Designing an antibody Fv against a DUF2283 domain-containing protein from a Chloroflexota bacterium

Target sequence: MMVRYDREADAAYVYVSGPIPDGGVAYTEDVSVRGYYERGIDYDAEDRILGYEFLNVSRGVDLSDLPHRDELATLFAERGIRVLGGVEGA

Starting Fv, with heavy and light chains each numbered sequentially: VH: QVQLVESGPALVKPTQTLTLTCSFSGFSLSSSGVRLSWIRQPPGKALEWLALISSDDNTLYSSSLKTRLTISKDTSKSQVVLTMTNMDPVDTATYYCARMTNYDEFPNYYIDLWGRGTLVTVSS VL: QPVLTQPPSASGTPGQRVTISCSGSSSNIRLIFVSWYQQVPGTAPKLLIYGNNNRASGVPDRFSGSKSATSASLAISGLQSEDEADYYCAARLRLVRPDLVFGGGTKLTVL

The two are predicted to dock like this:
Amino acid sequence: MMVRYDREADAAYVYVSGPIPDGGVAYTEDVSVRGYYERGIDYDAEDRILGYEFLNVSRGVDLSDLPHRDELATLFAERGIRVLGGVEGA
Amino acid sequence: QVQLVESGPALVKPTQTLTLTCSFSGFSLSSSGVRLSWIRQPPGKALEWLALISSDDNTLYSSSLKTRLTISKDTSKSQVVLTMTNMDPVDTATYYCARMTNYDEFPNYYIDLWGRGTLVTVSS
Amino acid sequence: QPVLTQPPSASGTPGQRVTISCSGSSSNIRLIFVSWYQQVPGTAPKLLIYGNNNRASGVPDRFSGSKSATSASLAISGLQSEDEADYYCAARLRLVRPDLVFGGGTKLTVL
């Protein structure tokens, strides 16, 4: 699993299994936050997850209900990317 | 010298198939991150992206036109070919070959080189 | 696919600053990696700005780009008569899809 983070675009993409060929994304499951698109899951034609798209990354990323949540949390922690909805230090 | 040259101009009749060839020089499609695209512009109207092809023969088509478009390449001739079926007078436009590249290794695609364009007229 | 909206026209006098906007047709649309193209009538377009705010080689520094989440802007300071042209934004709407979506274009008149 590999992340590309472009700080100028404030966007990140996590590839689950490596590069995605042109036309390889069959469909995307989008999630809007506060009326804005902020993350998506890209699937191939066999319903396999190809990757995760995150926008507005500087405001924190929402990993809720994602199939690879724990791996994504670890990956983002290593890169200093804030994850929304973390438990306060209780 | 780096350039793109479209075939034509062309005059086609309604229902005929258009074939356009883009001859490129000064670069290779085997380079990673490079794609060739076709874009059209009807007279007095906006640019419309049509299709692209990558070095790995992966293709992507405009969703509204995908049933009518085929893009292919011939690396031995340094050419990319667009075929568009069932031409109609509304398809009258200048057709551009364009090179797409990315800003970084992240997929930040933009067009860094345009061909001169070729006029395709579909008679009424 | 969502349409990128530009004002159909803009105008200014020599020496002025003019801005041209580019926005998604709804608030749910995020612009990713905006590029701007100049087209002098009768010629092919040429690249001005890529990656939201980077000038292409040979483009004067009076041209600049900026972007928010849902909109982008091309600014031209010190307006010159040679800047009279059509201006198009283009954007990626998804990170891994290489296709570009073009705006409707803006005709800039230098008065």

All structures and binding outcomes here come from prediction, and none has been measured.

Round 1. Heavy L52A+F106I changes two contacts of the starting design, our first baseline: L52 in CDR-H2 rests against target D22, and F106 in CDR-H3 against target R4. The pair is expected to reduce affinity, and the baseline stands. The variant has no reliable pose. Lost packing at either site could be responsible, and the two cannot be separated.

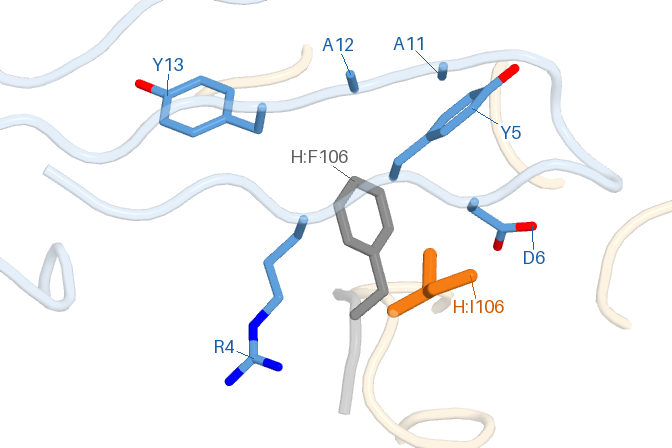
Heavy F106I, laid onto the earlier pose, near target R4, D6 and Y13, with the old side chain gray, the new one orange and target residues blue. The close-ups each come from a single predicted structure, whose polar contacts are dashed; only those that persist from model to model count as bonds in the text.

Round 2. Heavy N108L replaces a CDR-H3 asparagine that has no consistent contact with the target. The variant ranks lower and is dropped. Its placement is uncertain, so contacts offer no explanation, though the asparagine may help shape the loop.

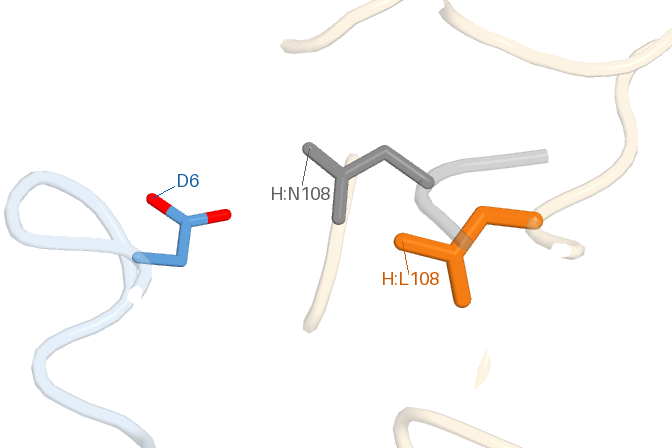
Heavy N108L with target D6.

Round 3. Heavy Y103R+E105Q also alters CDR-H3, where Y103 makes no regular target contact and E105 forms a salt bridge with target R4. The change is computed to be unfavorable, leaving the baseline as it is. No dependable pose emerges. Removing a negative charge and adding a positive one may suit the neighborhood of an arginine poorly.

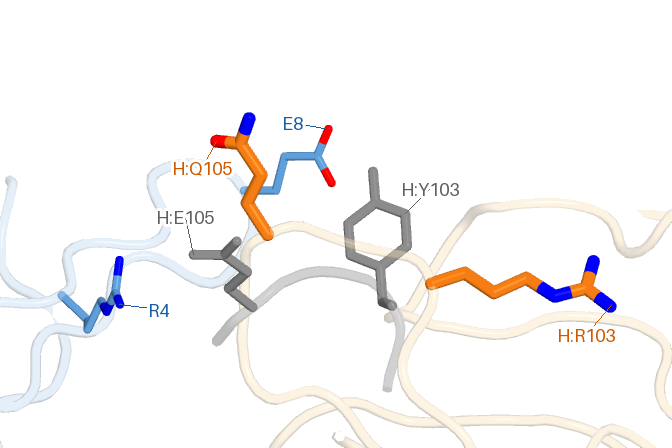
Heavy Y103R+E105Q, laid onto the earlier pose, with target R4 and E8.

Round 4. Heavy Y103F and light R94Q come together. Y103 has no stable partner, while R94 in CDR-L3 forms salt bridges with target D30 and E53. The variant is less likely to bind, by the model, and is set aside. It cannot be placed with confidence. Glutamine lacks the charge to pair with those acids, a plausible cause, although Y103F may contribute.

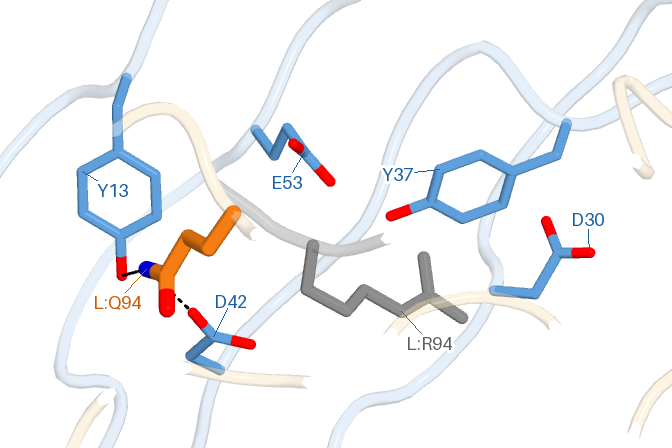
Light R94Q with target D30, Y37 and E53.

Round 5. Light I32L exchanges isomers at a CDR-L1 position with no consistent target contact. It is predicted to boost binding and becomes the baseline. L32 grazes target A9, E53 and L55, while light R30 loses its hydrogen bond to target N56. Leucine branches farther from the backbone than isoleucine and may fit this partly nonpolar patch better.

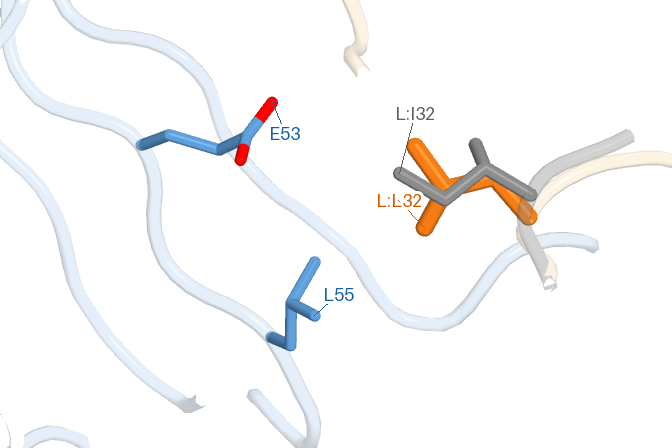
Light I32L with target E53 and L55.

Round 6. Heavy L60A accompanies light L31I. L60 in CDR-H2 only brushes target G23, and L31 in CDR-L1 has no regular contact. The pair ranks higher and is carried forward. Contacts at both positions stay much the same, but others shift: heavy F106 gains packing on target Y13, heavy Y109 a hydrogen bond to target D22, and light R97 packing on target V25. Light F33 leaves target D6. The binder may settle differently, though neither substitution can be credited alone.

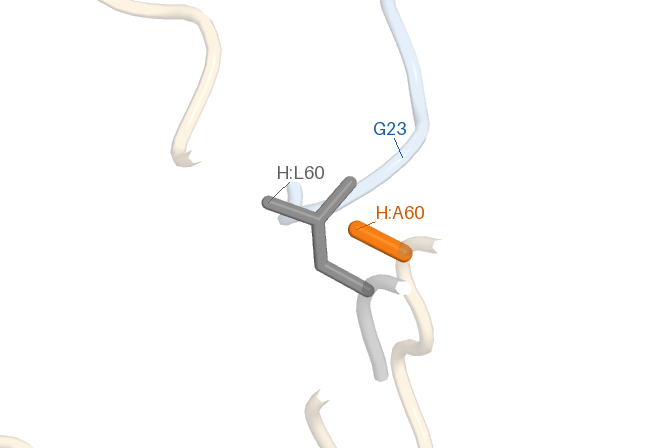
Heavy L60A with target G23.

Round 7. Heavy N58F puts an aromatic ring in CDR-H2, where the asparagine lies against target D22. This is expected to reduce affinity sharply, so N58 stays. F58 reaches both D22 and G23 of the target, but heavy L52 loses its contact with D22. A bulky nonpolar ring probably crowds this acidic loop. Touching more residues need not mean fitting better.

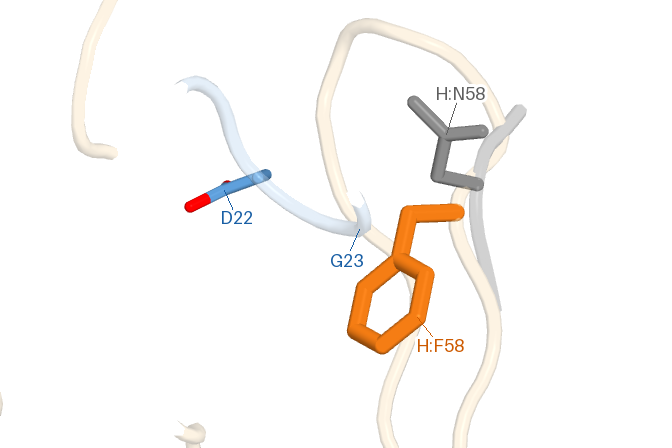
Heavy N58F with target D22 and G23, the old binder laid onto the new pose.

Round 8. Heavy A60I and light S27A change two marginal contacts, A60 with target G23 and S27, in CDR-L1, with target G35. The pair is predicted to diminish binding and is discarded. I60 presses on target D22 and G23, and A27 has no lasting contact. Light R30 gains salt bridges to target D30, E38 and E53, but heavy L52 and Y109 lose target D22, and light R97 loses a hydrogen bond to target T28. Together with round 6, this suggests that position 60 is best kept small.

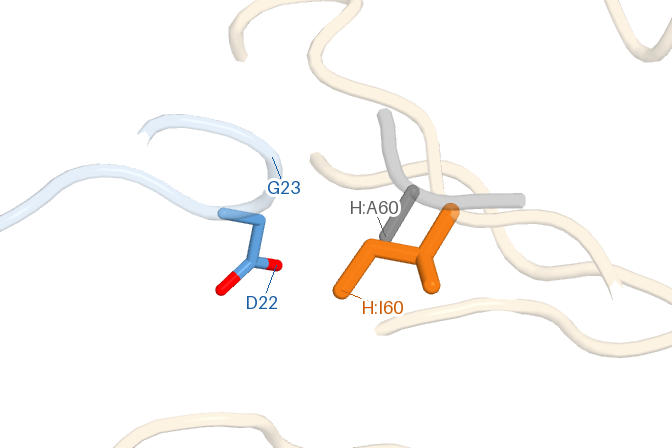
Heavy A60I with target D22 and G23.

Round 9. Heavy N58V is paired with light L95A. N58 sits against target D22, while L95 in CDR-L3 packs against target A11, Y13 and E53 and makes a backbone hydrogen bond to E53. The variant ranks far lower, and the baseline holds. No reliable pose results. Alanine would leave much of the leucine's space on the target strands empty, but valine at 58 could also be costly.

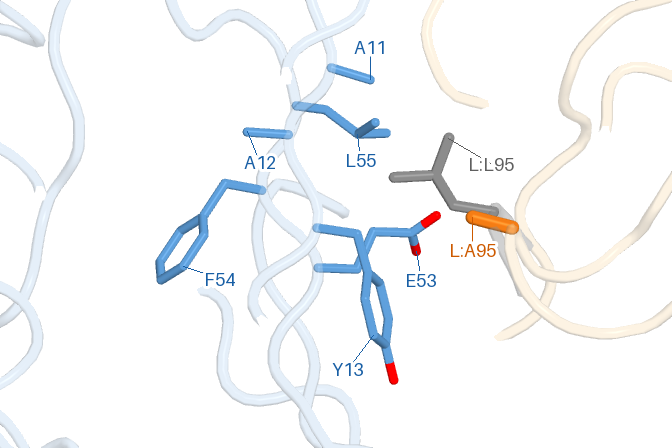
Light L95A with target A11, A12, Y13 and E53.

Round 10. Heavy S54N joins light F33Y. S54 in CDR-H2 just reaches target D22, and F33 in CDR-L1 rests on target A9. The pair is expected to enhance affinity and becomes the baseline. N54 hydrogen-bonds to target D22, while Y33 keeps A9 and both packs against and hydrogen-bonds to target D6. Each offers a neutral donor to a carboxylate, so either or both may explain the gain.

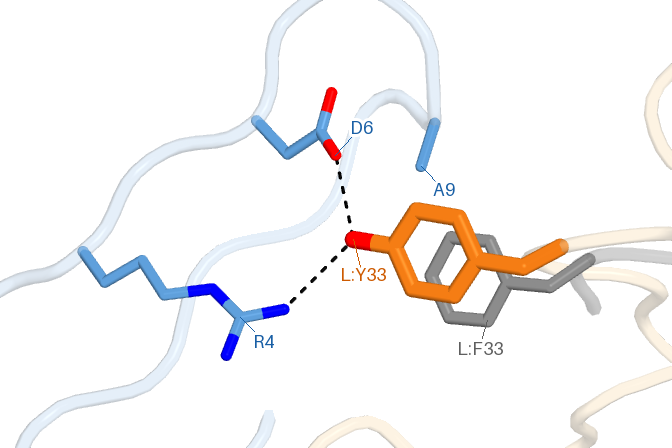
Light F33Y with target R4, D6 and A9.

Round 11. Heavy F106W and light Y33N alter two aromatics: F106 lies against target R4, and Y33 contacts target D6 and A9, with a hydrogen bond to D6. Predicted binding is about the same, so the baseline is retained. W106 covers target R4 and Y13, whereas N33 loses steady contact. A gain from the larger ring may offset a loss at 33, or both effects may be small.

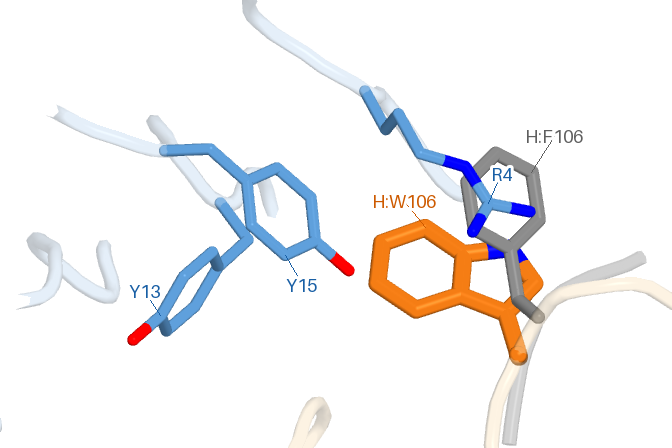
Heavy F106W with target R4, Y13 and Y15.

Round 12. Light L32E+V96I changes L32, now packed against target L55, and V96 in CDR-L3, which sits on target Y13, Y15 and I20. The pair is computed to be strongly unfavorable and is dropped. I96 keeps the same partners, E32 contacts target A9 instead of L55, and light L95 loses target A12. A charge on a nonpolar patch near target E53 is the likelier problem, although isoleucine might crowd its site.

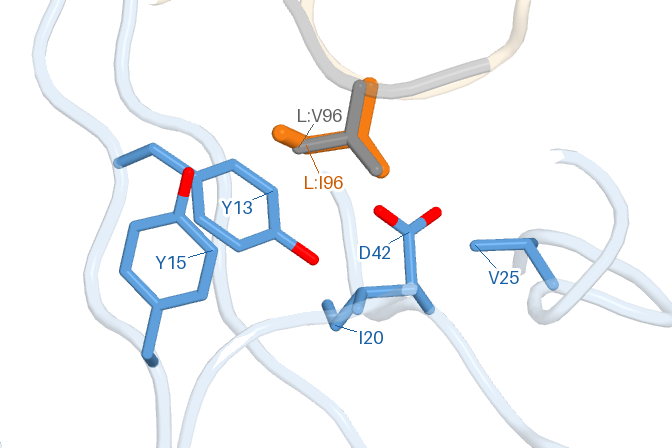
Light V96I with target Y13, Y15 and I20.

Round 13. Heavy L52S+Y109N changes two partners of target D22: L52 packs against it, and Y109 in CDR-H3 hydrogen-bonds to it. The variant is much less likely to bind, by the model, and is not kept. Neither new residue holds a target contact. Light R94 trades its salt bridge with target D30 for packing on target T28, and light L95 loses target A12. The shorter side chains probably cannot reach the aspartate, however suitable their polarity seems.

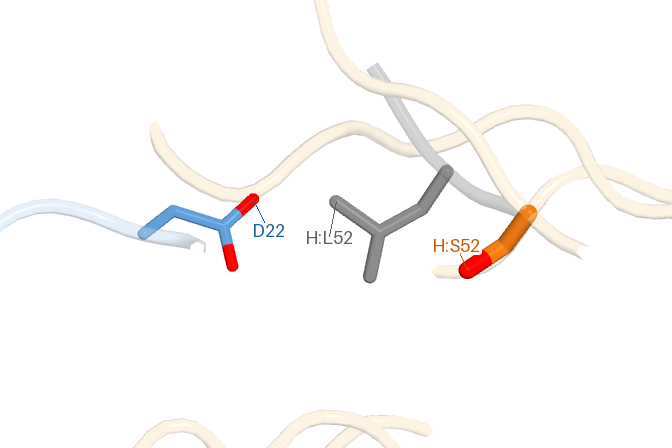
Heavy L52S with target D22.

Round 14. Heavy F106M comes with light L32Q. F106 rests on target R4 and L32 on target L55. The pair is predicted to diminish binding greatly, and the baseline stays. M106 still meets R4, but Q32 only skims target A11 and L55. Light Y33 loses packing on target D6, and light R94 its bridge to target D30. As in round 12, a polar residue at 32 accompanies a large drop, which points toward that position without isolating it.

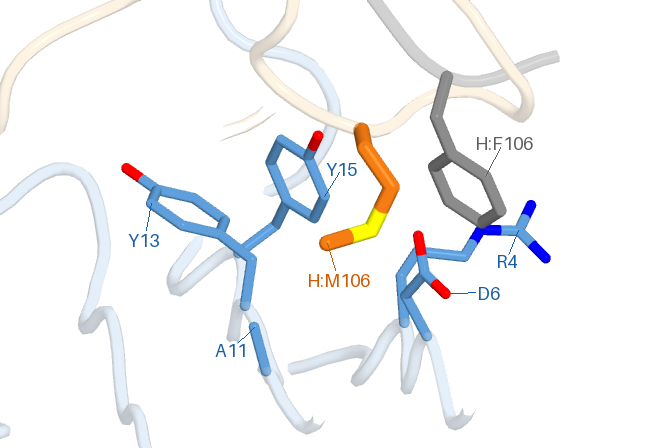
Heavy F106M with target R4, Y13 and Y15.

Round 15. Heavy N58K and light Y33E introduce charges. N58 lies against target D22, while Y33 hydrogen-bonds to target D6 and packs against it and A9. The variant ranks lower and is set aside. K58 contacts target P21 and D22 without forming a salt bridge, and E33 has no stable contact. Target D6 and E8 may repel the glutamate, and lysine may be too long for its site.

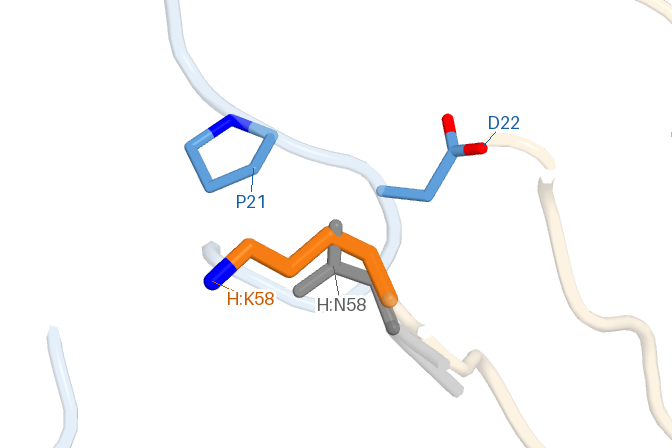
Heavy N58K with target P21 and D22.

Round 16. Heavy F106E is combined with light G51K. F106 packs against target R4, and G51 in CDR-L2 is at the edge of contact with target E8. Affinity is expected to be roughly unchanged, and the baseline remains. E106 and K51 only graze those same residues, despite complementary charges. Light Y33 gains target E8, and light L95 shifts packing from target E53 to D6. A ring at 106 appears dispensable, at least in this combination.

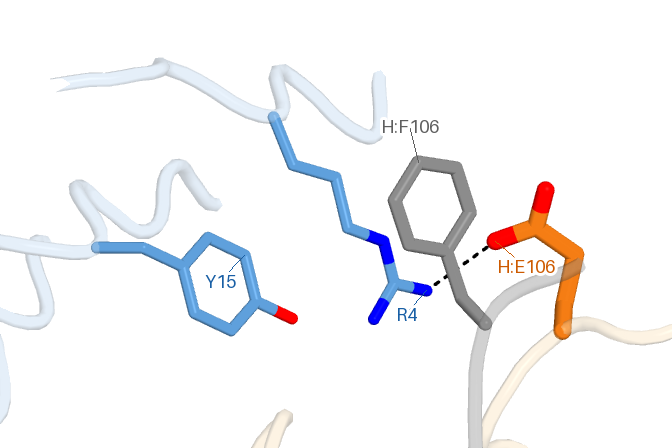
Heavy F106E with target R4 and Y15.

Round 17. Heavy D104G accompanies light R30K. D104 in CDR-H3 has no regular target contact, and R30 in CDR-L1 lies against target L55. The pair is computed to be favorable and becomes the baseline. G104 makes no steady contact either, and K30 keeps L55. Heavy Y109 gains packing on target D22, light Y33 on target E8, and light R94 on target Y37. R94 loses its bridge to target D30, and light L95 its packing on target E53. The contacts give no clear explanation, though glycine may relax the loop or remove an unhelpful charge near an acidic target.

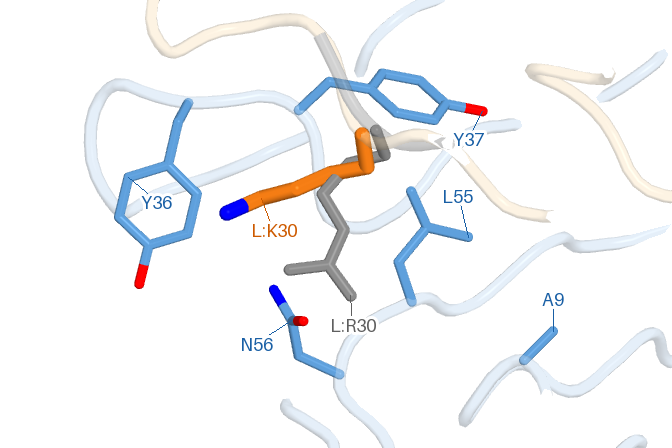
Light R30K with target Y36, Y37, L55 and N56.

Round 18. Light L95Y+P98N alters CDR-L3. L95 packs against target A11, A12 and Y13, with a backbone hydrogen bond to target E53, and P98 brushes target D22 and G23. The variant ranks far lower and is discarded. Y95 adds a hydrogen bond to target D6 but loses A12, N98 hydrogen-bonds to target D22 and the G23 backbone, and light K30 gains a bridge to target E38. Meanwhile, packing is lost between heavy F106 and target Y13, heavy Y109 and target D22, and light R94 and target Y37. The larger ring or the loss of proline's rigidity may disturb the fit more than the new bonds repay.

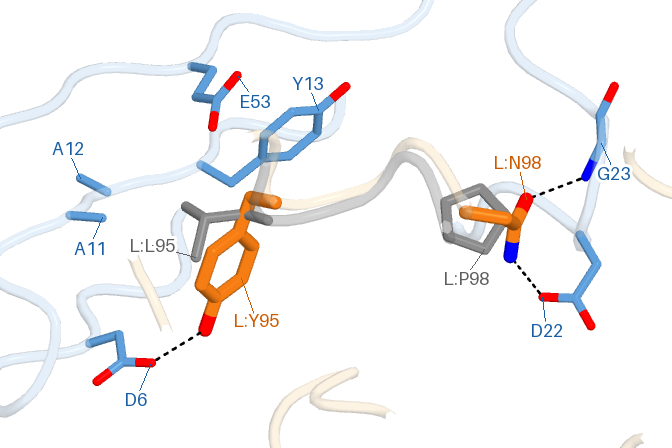
Light L95Y+P98N with target D6, A11, Y13, D22, G23 and E53.

The best design is the baseline from round 17, carrying heavy S54N+L60A+D104G and light R30K+L31I+I32L+F33Y. It ranks far higher than the start, and its interface is predicted with confidence.

Final Fv: VH: QVQLVESGPALVKPTQTLTLTCSFSGFSLSSSGVRLSWIRQPPGKALEWLALINSDDNTAYSSSLKTRLTISKDTSKSQVVLTMTNMDPVDTATYYCARMTNYGEFPNYYIDLWGRGTLVTVSS VL: QPVLTQPPSASGTPGQRVTISCSGSSSNIKILYVSWYQQVPGTAPKLLIYGNNNRASGVPDRFSGSKSATSASLAISGLQSEDEADYYCAARLRLVRPDLVFGGGTKLTVL

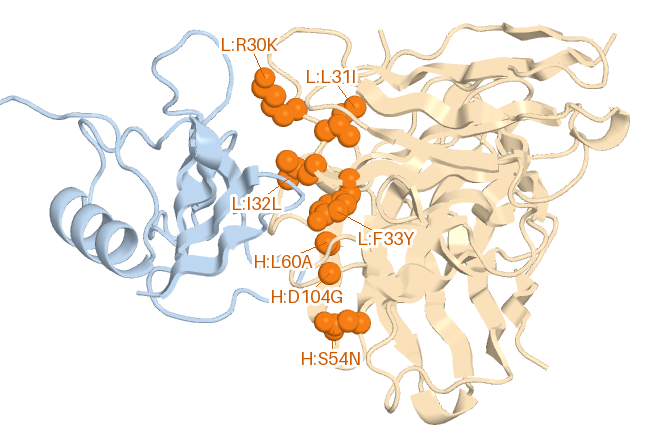
The final complex, with the target pale blue, the binder pale orange and side chains that differ from the start as orange spheres.

The predictions favor a binder that covers the target's strands with CDR-L3 and surrounds the loop residue D22 with the heavy chain. On the strands, they favor medium-sized nonpolar side chains: light L95 on target A11, A12 and Y13, and light V96 on target Y13, Y15 and I20. Light R94 supplies a positive charge for target E53, and light R97 contacts target V25 and T28. In CDR-L1, leucine is favored at 32, near target A9 and L55, and tyrosine at 33 offers a hydroxyl to target D6. Heavy F106 covers target R4, D6, Y13 and Y15, though that position appears more tolerant.

Around target D22, the predictions favor heavy R35 for the salt bridge, L52 and N58 for packing, and Y109 for a hydrogen bond with enough reach. Heavy N54 is retained, although its hydrogen bond is not evident in the final model.

The model argues against bulk at heavy 58 and 60, shortening heavy 52 or 109, leucine at heavy 108, polar residues at light 32, neutralizing light 94, and resizing light 95. Apart from heavy N58F and N108L, these cautions rest on paired substitutions and are less certain. New salt bridges or hydrogen bonds are not favored when they come at the cost of established packing.